The starting design was a 118-residue nanobody that sat against a helical surface and an adjoining loop of an OmpR/PhoB-type domain-containing protein from Mesorhizobium. All structures and effects on binding described here came from computation, not experiment.

Target sequence: MTCPCCNQPVTAPMLADLIGDRSIGGLDAAVLSAVWRGKGMAVATERLFDAMYADDPDGGPSPTRMYKYLRRSVTRLEGLLDGTGWAVVAAGRRHSGYRLTMHRQEIDLAHNG

Starting nanobody: EVQLVESGGGLVQPGGSLRLSCAASGFTFQDYYMSWVRQAPGKGLEWIGRIMLAGKARYNPSLKSLVTISRDNSKNTLYLQMNSLRAEDTATYYCARYNFDTLSFDYWGQGTTVTVSS

Residues were numbered sequentially along each chain, not by an antibody scheme. Target Asp50 was hydrogen-bonded by binder Tyr33 and the backbone of CDR2, while binder Asp31 formed a salt bridge with target Arg47. CDR2 also lay along the target loop from Asp56 to Pro61, and CDR3 covered the helical patch around target Pro63, Met66 and Tyr67. Each candidate was made from, and compared with, the best design so far, called the template.

Y33W, in CDR1, was predicted to be harmful. The tyrosine had packed against target Glu46 and Met66 and hydrogen-bonded to the Asp50 side chain and the backbones of Glu46 and Asp50. Tryptophan is bulkier and lacks the hydroxyl, which may explain why this candidate could not be placed reliably.

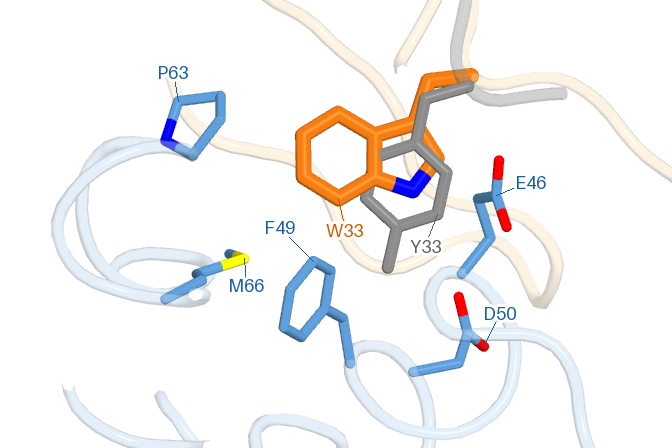
Y33W beside target Glu46, Asp50 and Met66, with the old side chain gray, the new one orange and target residues blue. The close-ups each come from a single predicted structure, whose polar contacts are dashed; the discussion ignores those that don't recur across predictions.

The predicted effect of R50G/R58G/Y98L was strongly negative, and no convincing complex emerged. The two CDR2 arginines had hydrogen-bonded to the target backbone between Gly59 and Pro61, and binder Tyr98 had rested on target Pro63. Glycine has no side chain to make such bonds, although the three changes were not separated.

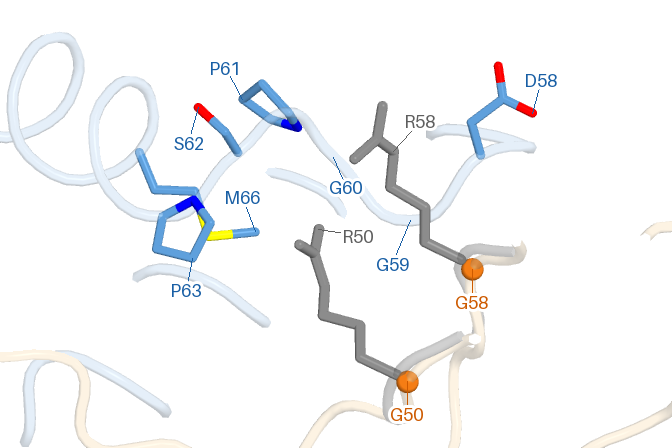
R50G and R58G, overlaid on the template's pose, near target Asp58 to Pro63.

F100M, in CDR3, was predicted to be very harmful. The phenylalanine had nestled among target Glu46, Phe49, Pro63, Met66 and Tyr67, with its backbone hydrogen-bonded to Tyr67. With methionine the binding mode became uncertain, suggesting that a flexible hydrophobic chain could not replace a broad, rigid ring.

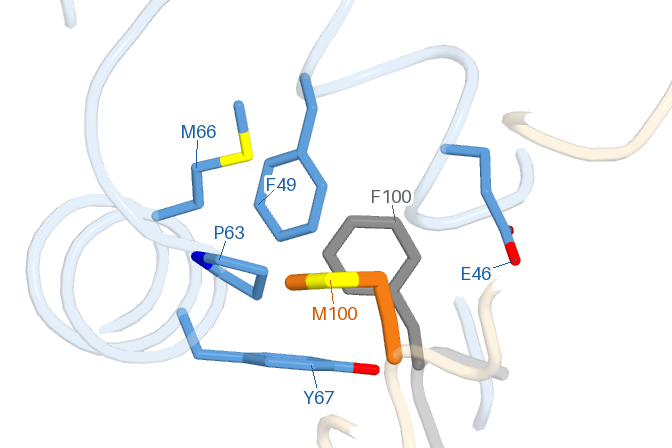
F100M, overlaid on the template's pose, among target Phe49, Pro63, Met66 and Tyr67.

Y33M/R58F/D101I had a strongly negative predicted effect and gave no dependable placement. It removed both the hydroxyl that had bonded to target Asp50 and the arginine that had bonded to target Gly60. Binder Asp101 had only grazed target Tyr67 and Ser96, but no single change could be blamed.

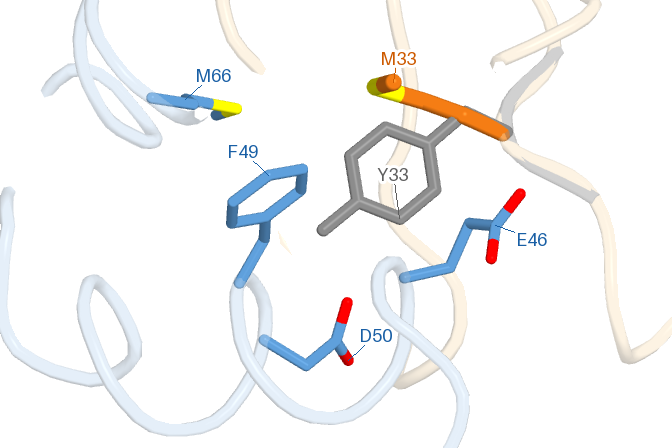
Y33M, overlaid on the template's pose, near target Glu46, Asp50 and Met66.

A57R, in CDR2, was predicted to be highly harmful. The alanine had made only glancing contact with target Pro57, Asp58 and Gly59, so lost contacts did not explain why the candidate lacked a reliable pose. A long side chain may have disturbed CDR2 itself.

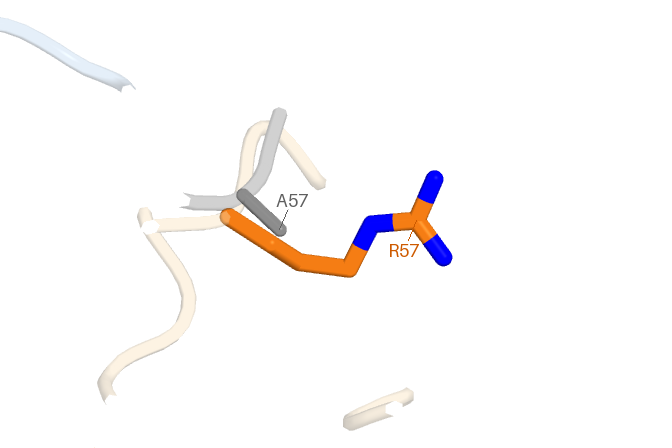
A57R, with no target residue close enough to be drawn.

For Y33W/M52E/R58K, the predicted effect was strongly negative, and the complex was poorly defined. Binder Met52 had packed against target Asp50 and Gly59, so glutamate there could have brought like charges together. The candidate also carried the tryptophan already disfavored alone, and the role of the lysine, replacing an arginine beside target Asp58, could not be judged.

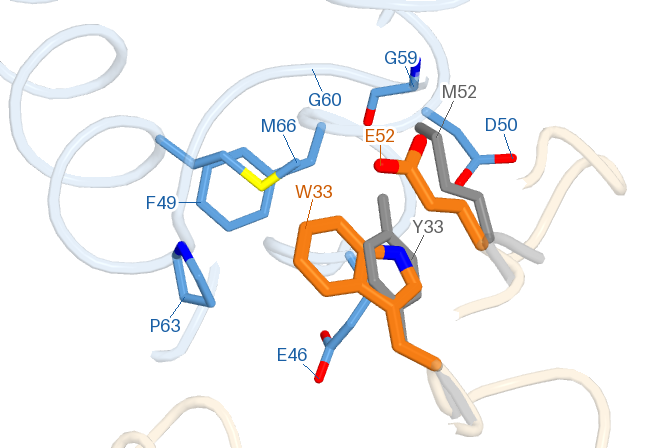
Y33W and M52E, overlaid on the template's pose, near target Glu46, Asp50 and Gly59.

L53E was predicted to be very harmful. This CDR2 leucine had lain against target Glu46, Arg47 and Asp50 while its backbone bonded to Asp50. No trustworthy pose was found with glutamate, plausibly because repulsion from the two acids outweighed any attraction to Arg47.

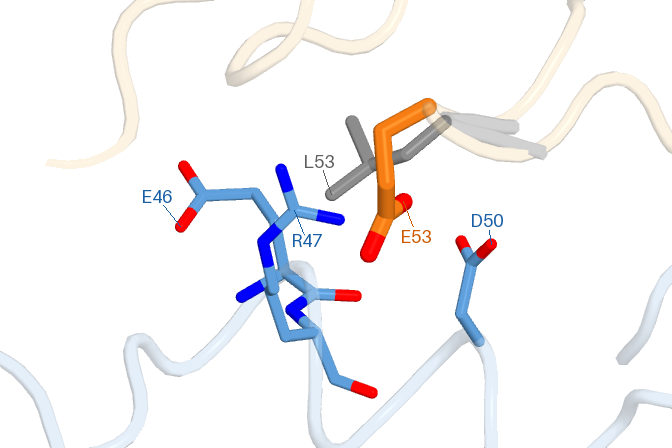
L53E, overlaid on the template's pose, beside target Glu46, Arg47 and Asp50.

At the neighboring position, A54K had a strongly negative predicted effect, leaving the nanobody's placement unresolved. The alanine had hydrogen-bonded to target Asp50 through its backbone. Although lysine complements that acid in charge, its length may have prevented the close approach such a bond needs.

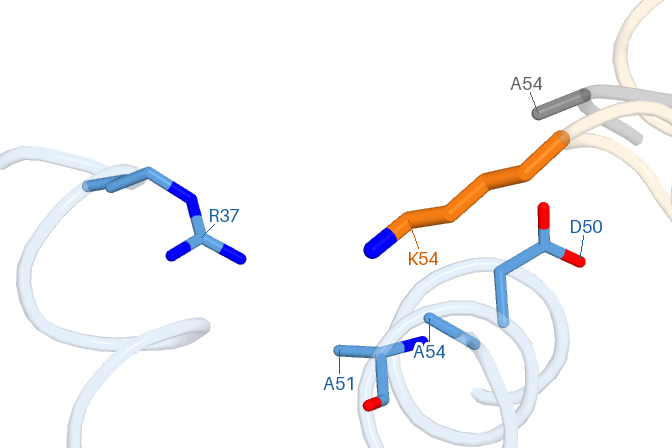
A54K, overlaid on the template's pose, near target Arg37, Asp50, Ala51 and Ala54.

R58K alone was predicted to be helpful. The arginine had packed against target Asp58 and bonded to the Gly60 backbone, whereas lysine bonded to the backbones of both and lay against Gly59. Its compact amino group may have fitted this glycine-rich loop better. Elsewhere, binder Arg50 lost its bond to target Gly60, binder Met52 its contact with Gly59, and framework Lys64 its salt bridge to Asp58. This candidate nevertheless became the template.

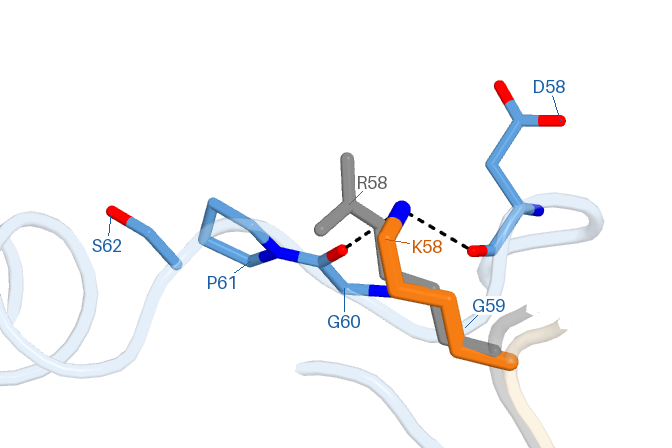
R58K beside target Asp58, Gly59 and Gly60.

The predicted effect of R50M/M52N/K58H was strongly negative. In the template, binder Arg50 and Lys58 had bonded to the target backbone from Asp58 to Pro61, and Met52 had packed against target Asp50 and Tyr53. The candidate could not be positioned with confidence, perhaps because the changes together disrupted both the bonding and the packing.

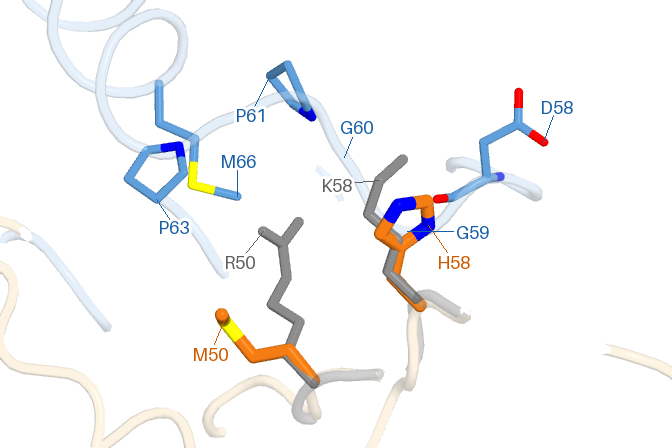
K58H and R50M, overlaid on the template's pose, near target Asp58 to Pro61.

Y98F, in CDR3, had a positive predicted effect and joined R58K in the template. Both rings packed against target Pro63, so the contacts did not explain the gain. The hydroxyl may have been an unneeded polar group at a nonpolar contact.

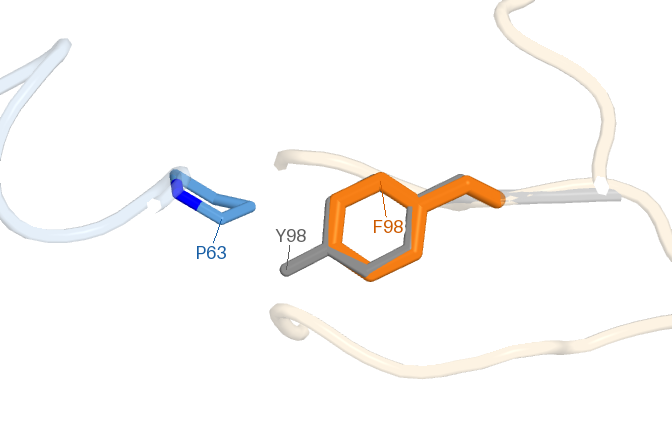
Y98F beside target Pro63.

K56R was predicted to be harmless but offered no clear gain. The CDR2 lysine had bonded to the backbone of target Asp56 and touched Gly59. Arginine kept both contacts, packed against Asp56 and added a bond to the backbone of target Ala54. Either basic residue therefore seemed adequate, and the template kept lysine.

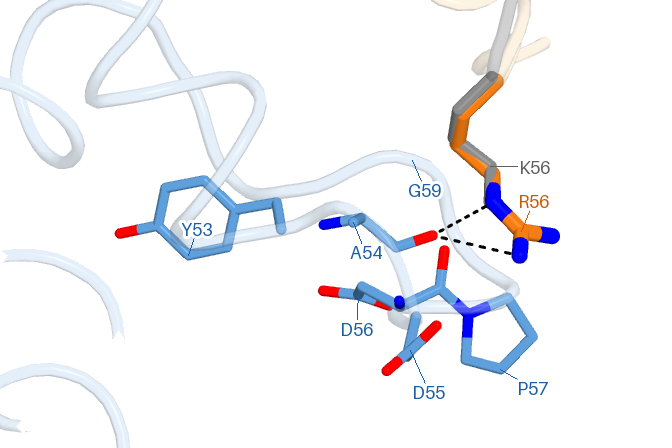
K56R near target Ala54, Asp56 and Gly59.

L103V was predicted to be harmful. The CDR3 leucine had spanned target Pro63 and Tyr67, whereas valine only brushed Pro63. Being one carbon shorter, it probably lacked the reach to cover this hydrophobic patch.

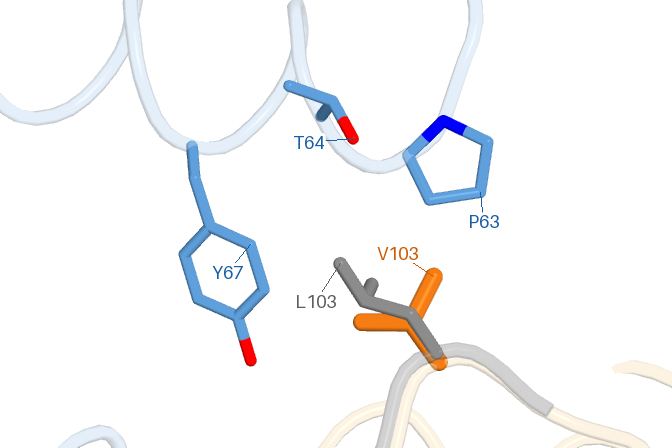
L103V near target Pro63, Thr64 and Tyr67.

With K58Y, the predicted effect was strongly negative and no credible pose remained. The lysine had bonded to the backbones of target Asp58 and Gly60. A bulky, neutral ring was probably a poor substitute for a flexible cation among those carbonyls.

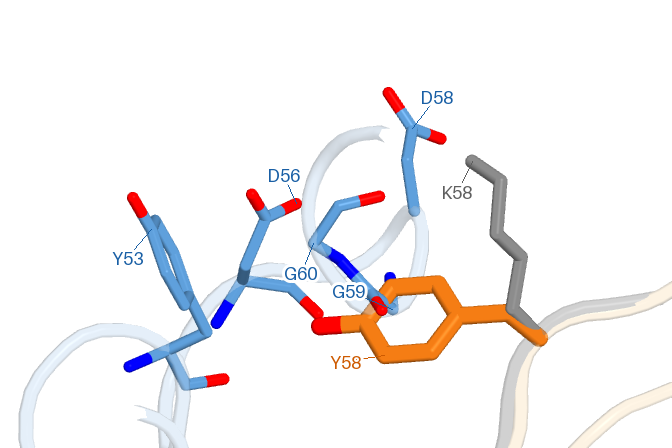
K58Y, overlaid on the template's pose, near target Asp58, Gly59 and Gly60.

F98I was predicted to be harmful. The phenylalanine had rested on target Pro63, but isoleucine made no lasting contact with the target, suggesting that a ring reached the proline better. Binder Tyr33 gained packing against target Glu46, while binder Lys56 lost its bond to the backbone of target Asp56.

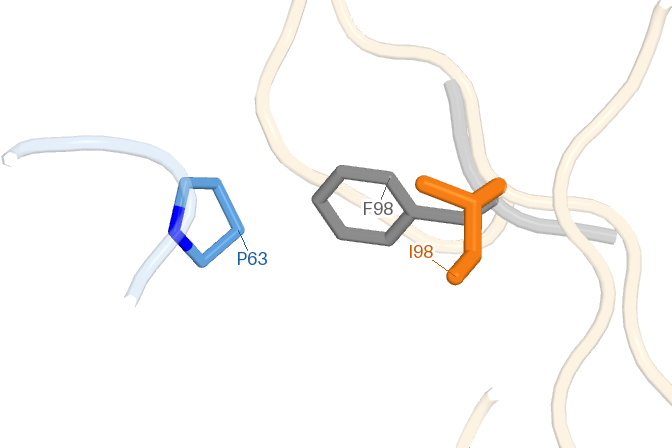
F98I beside target Pro63.

Q30S/N99S/D101A was predicted to be helpful and was carried forward. Before and after, binder position 30 only skimmed target Arg47, position 99 had no steady partner, and position 101 lightly touched target Tyr67. The contacts thus left the gain unexplained, and none of the three smaller side chains could be credited alone.

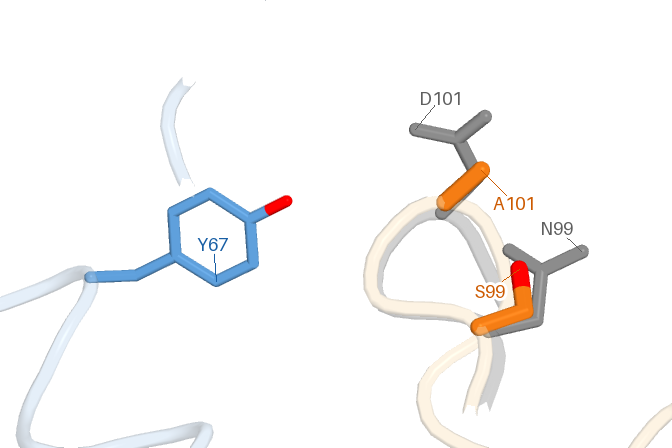
D101A and N99S, shown with target Tyr67.

That candidate was the best overall, differing from the start by Q30S/R58K/Y98F/N99S/D101A. It was predicted to be far better than the starting design, and its interface was modelled with confidence.

Final nanobody: EVQLVESGGGLVQPGGSLRLSCAASGFTFSDYYMSWVRQAPGKGLEWIGRIMLAGKAKYNPSLKSLVTISRDNSKNTLYLQMNSLRAEDTATYYCARFSFATLSFDYWGQGTTVTVSS

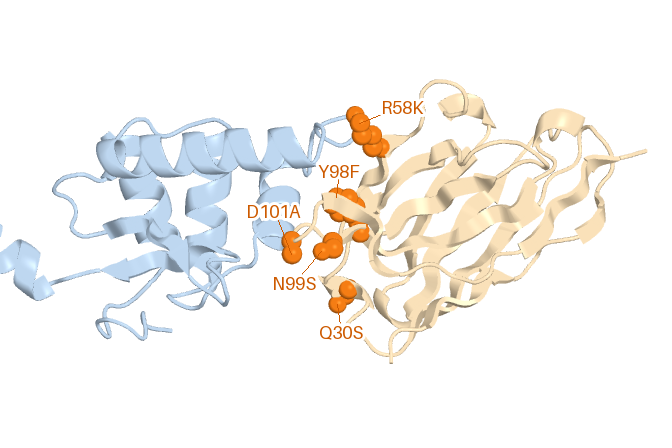
The final complex, with the target pale blue, the binder pale orange and side chains that differ from the start as orange spheres.

Overall, the predictions favored a binder that met three parts of this target with different chemistry. Around target Asp50, they favored tyrosine at binder position 33, leucine at 53 and a small residue at 54, with the CDR2 backbone supplying hydrogen bonds. Binder Met52 packed alongside and Asp31 paired with target Arg47, although neither was varied alone. Along the target's glycine-rich loop, they favored basic side chains bonding to backbone: lysine over arginine or tyrosine at binder position 58, lysine or arginine at 56, and probably arginine at 50, which was changed only in combinations. On the patch around target Pro63 and Tyr67, they favored phenylalanine at binder positions 98 and 100 and leucine at 103, while smaller residues at the peripheral positions 30, 99 and 101 helped as a group. The changes to avoid, by these predictions, were tryptophan at 33, an acid at 53, long basic side chains at 54 or 57, loss of the ring at 98 or 100, and a shorter side chain at 103.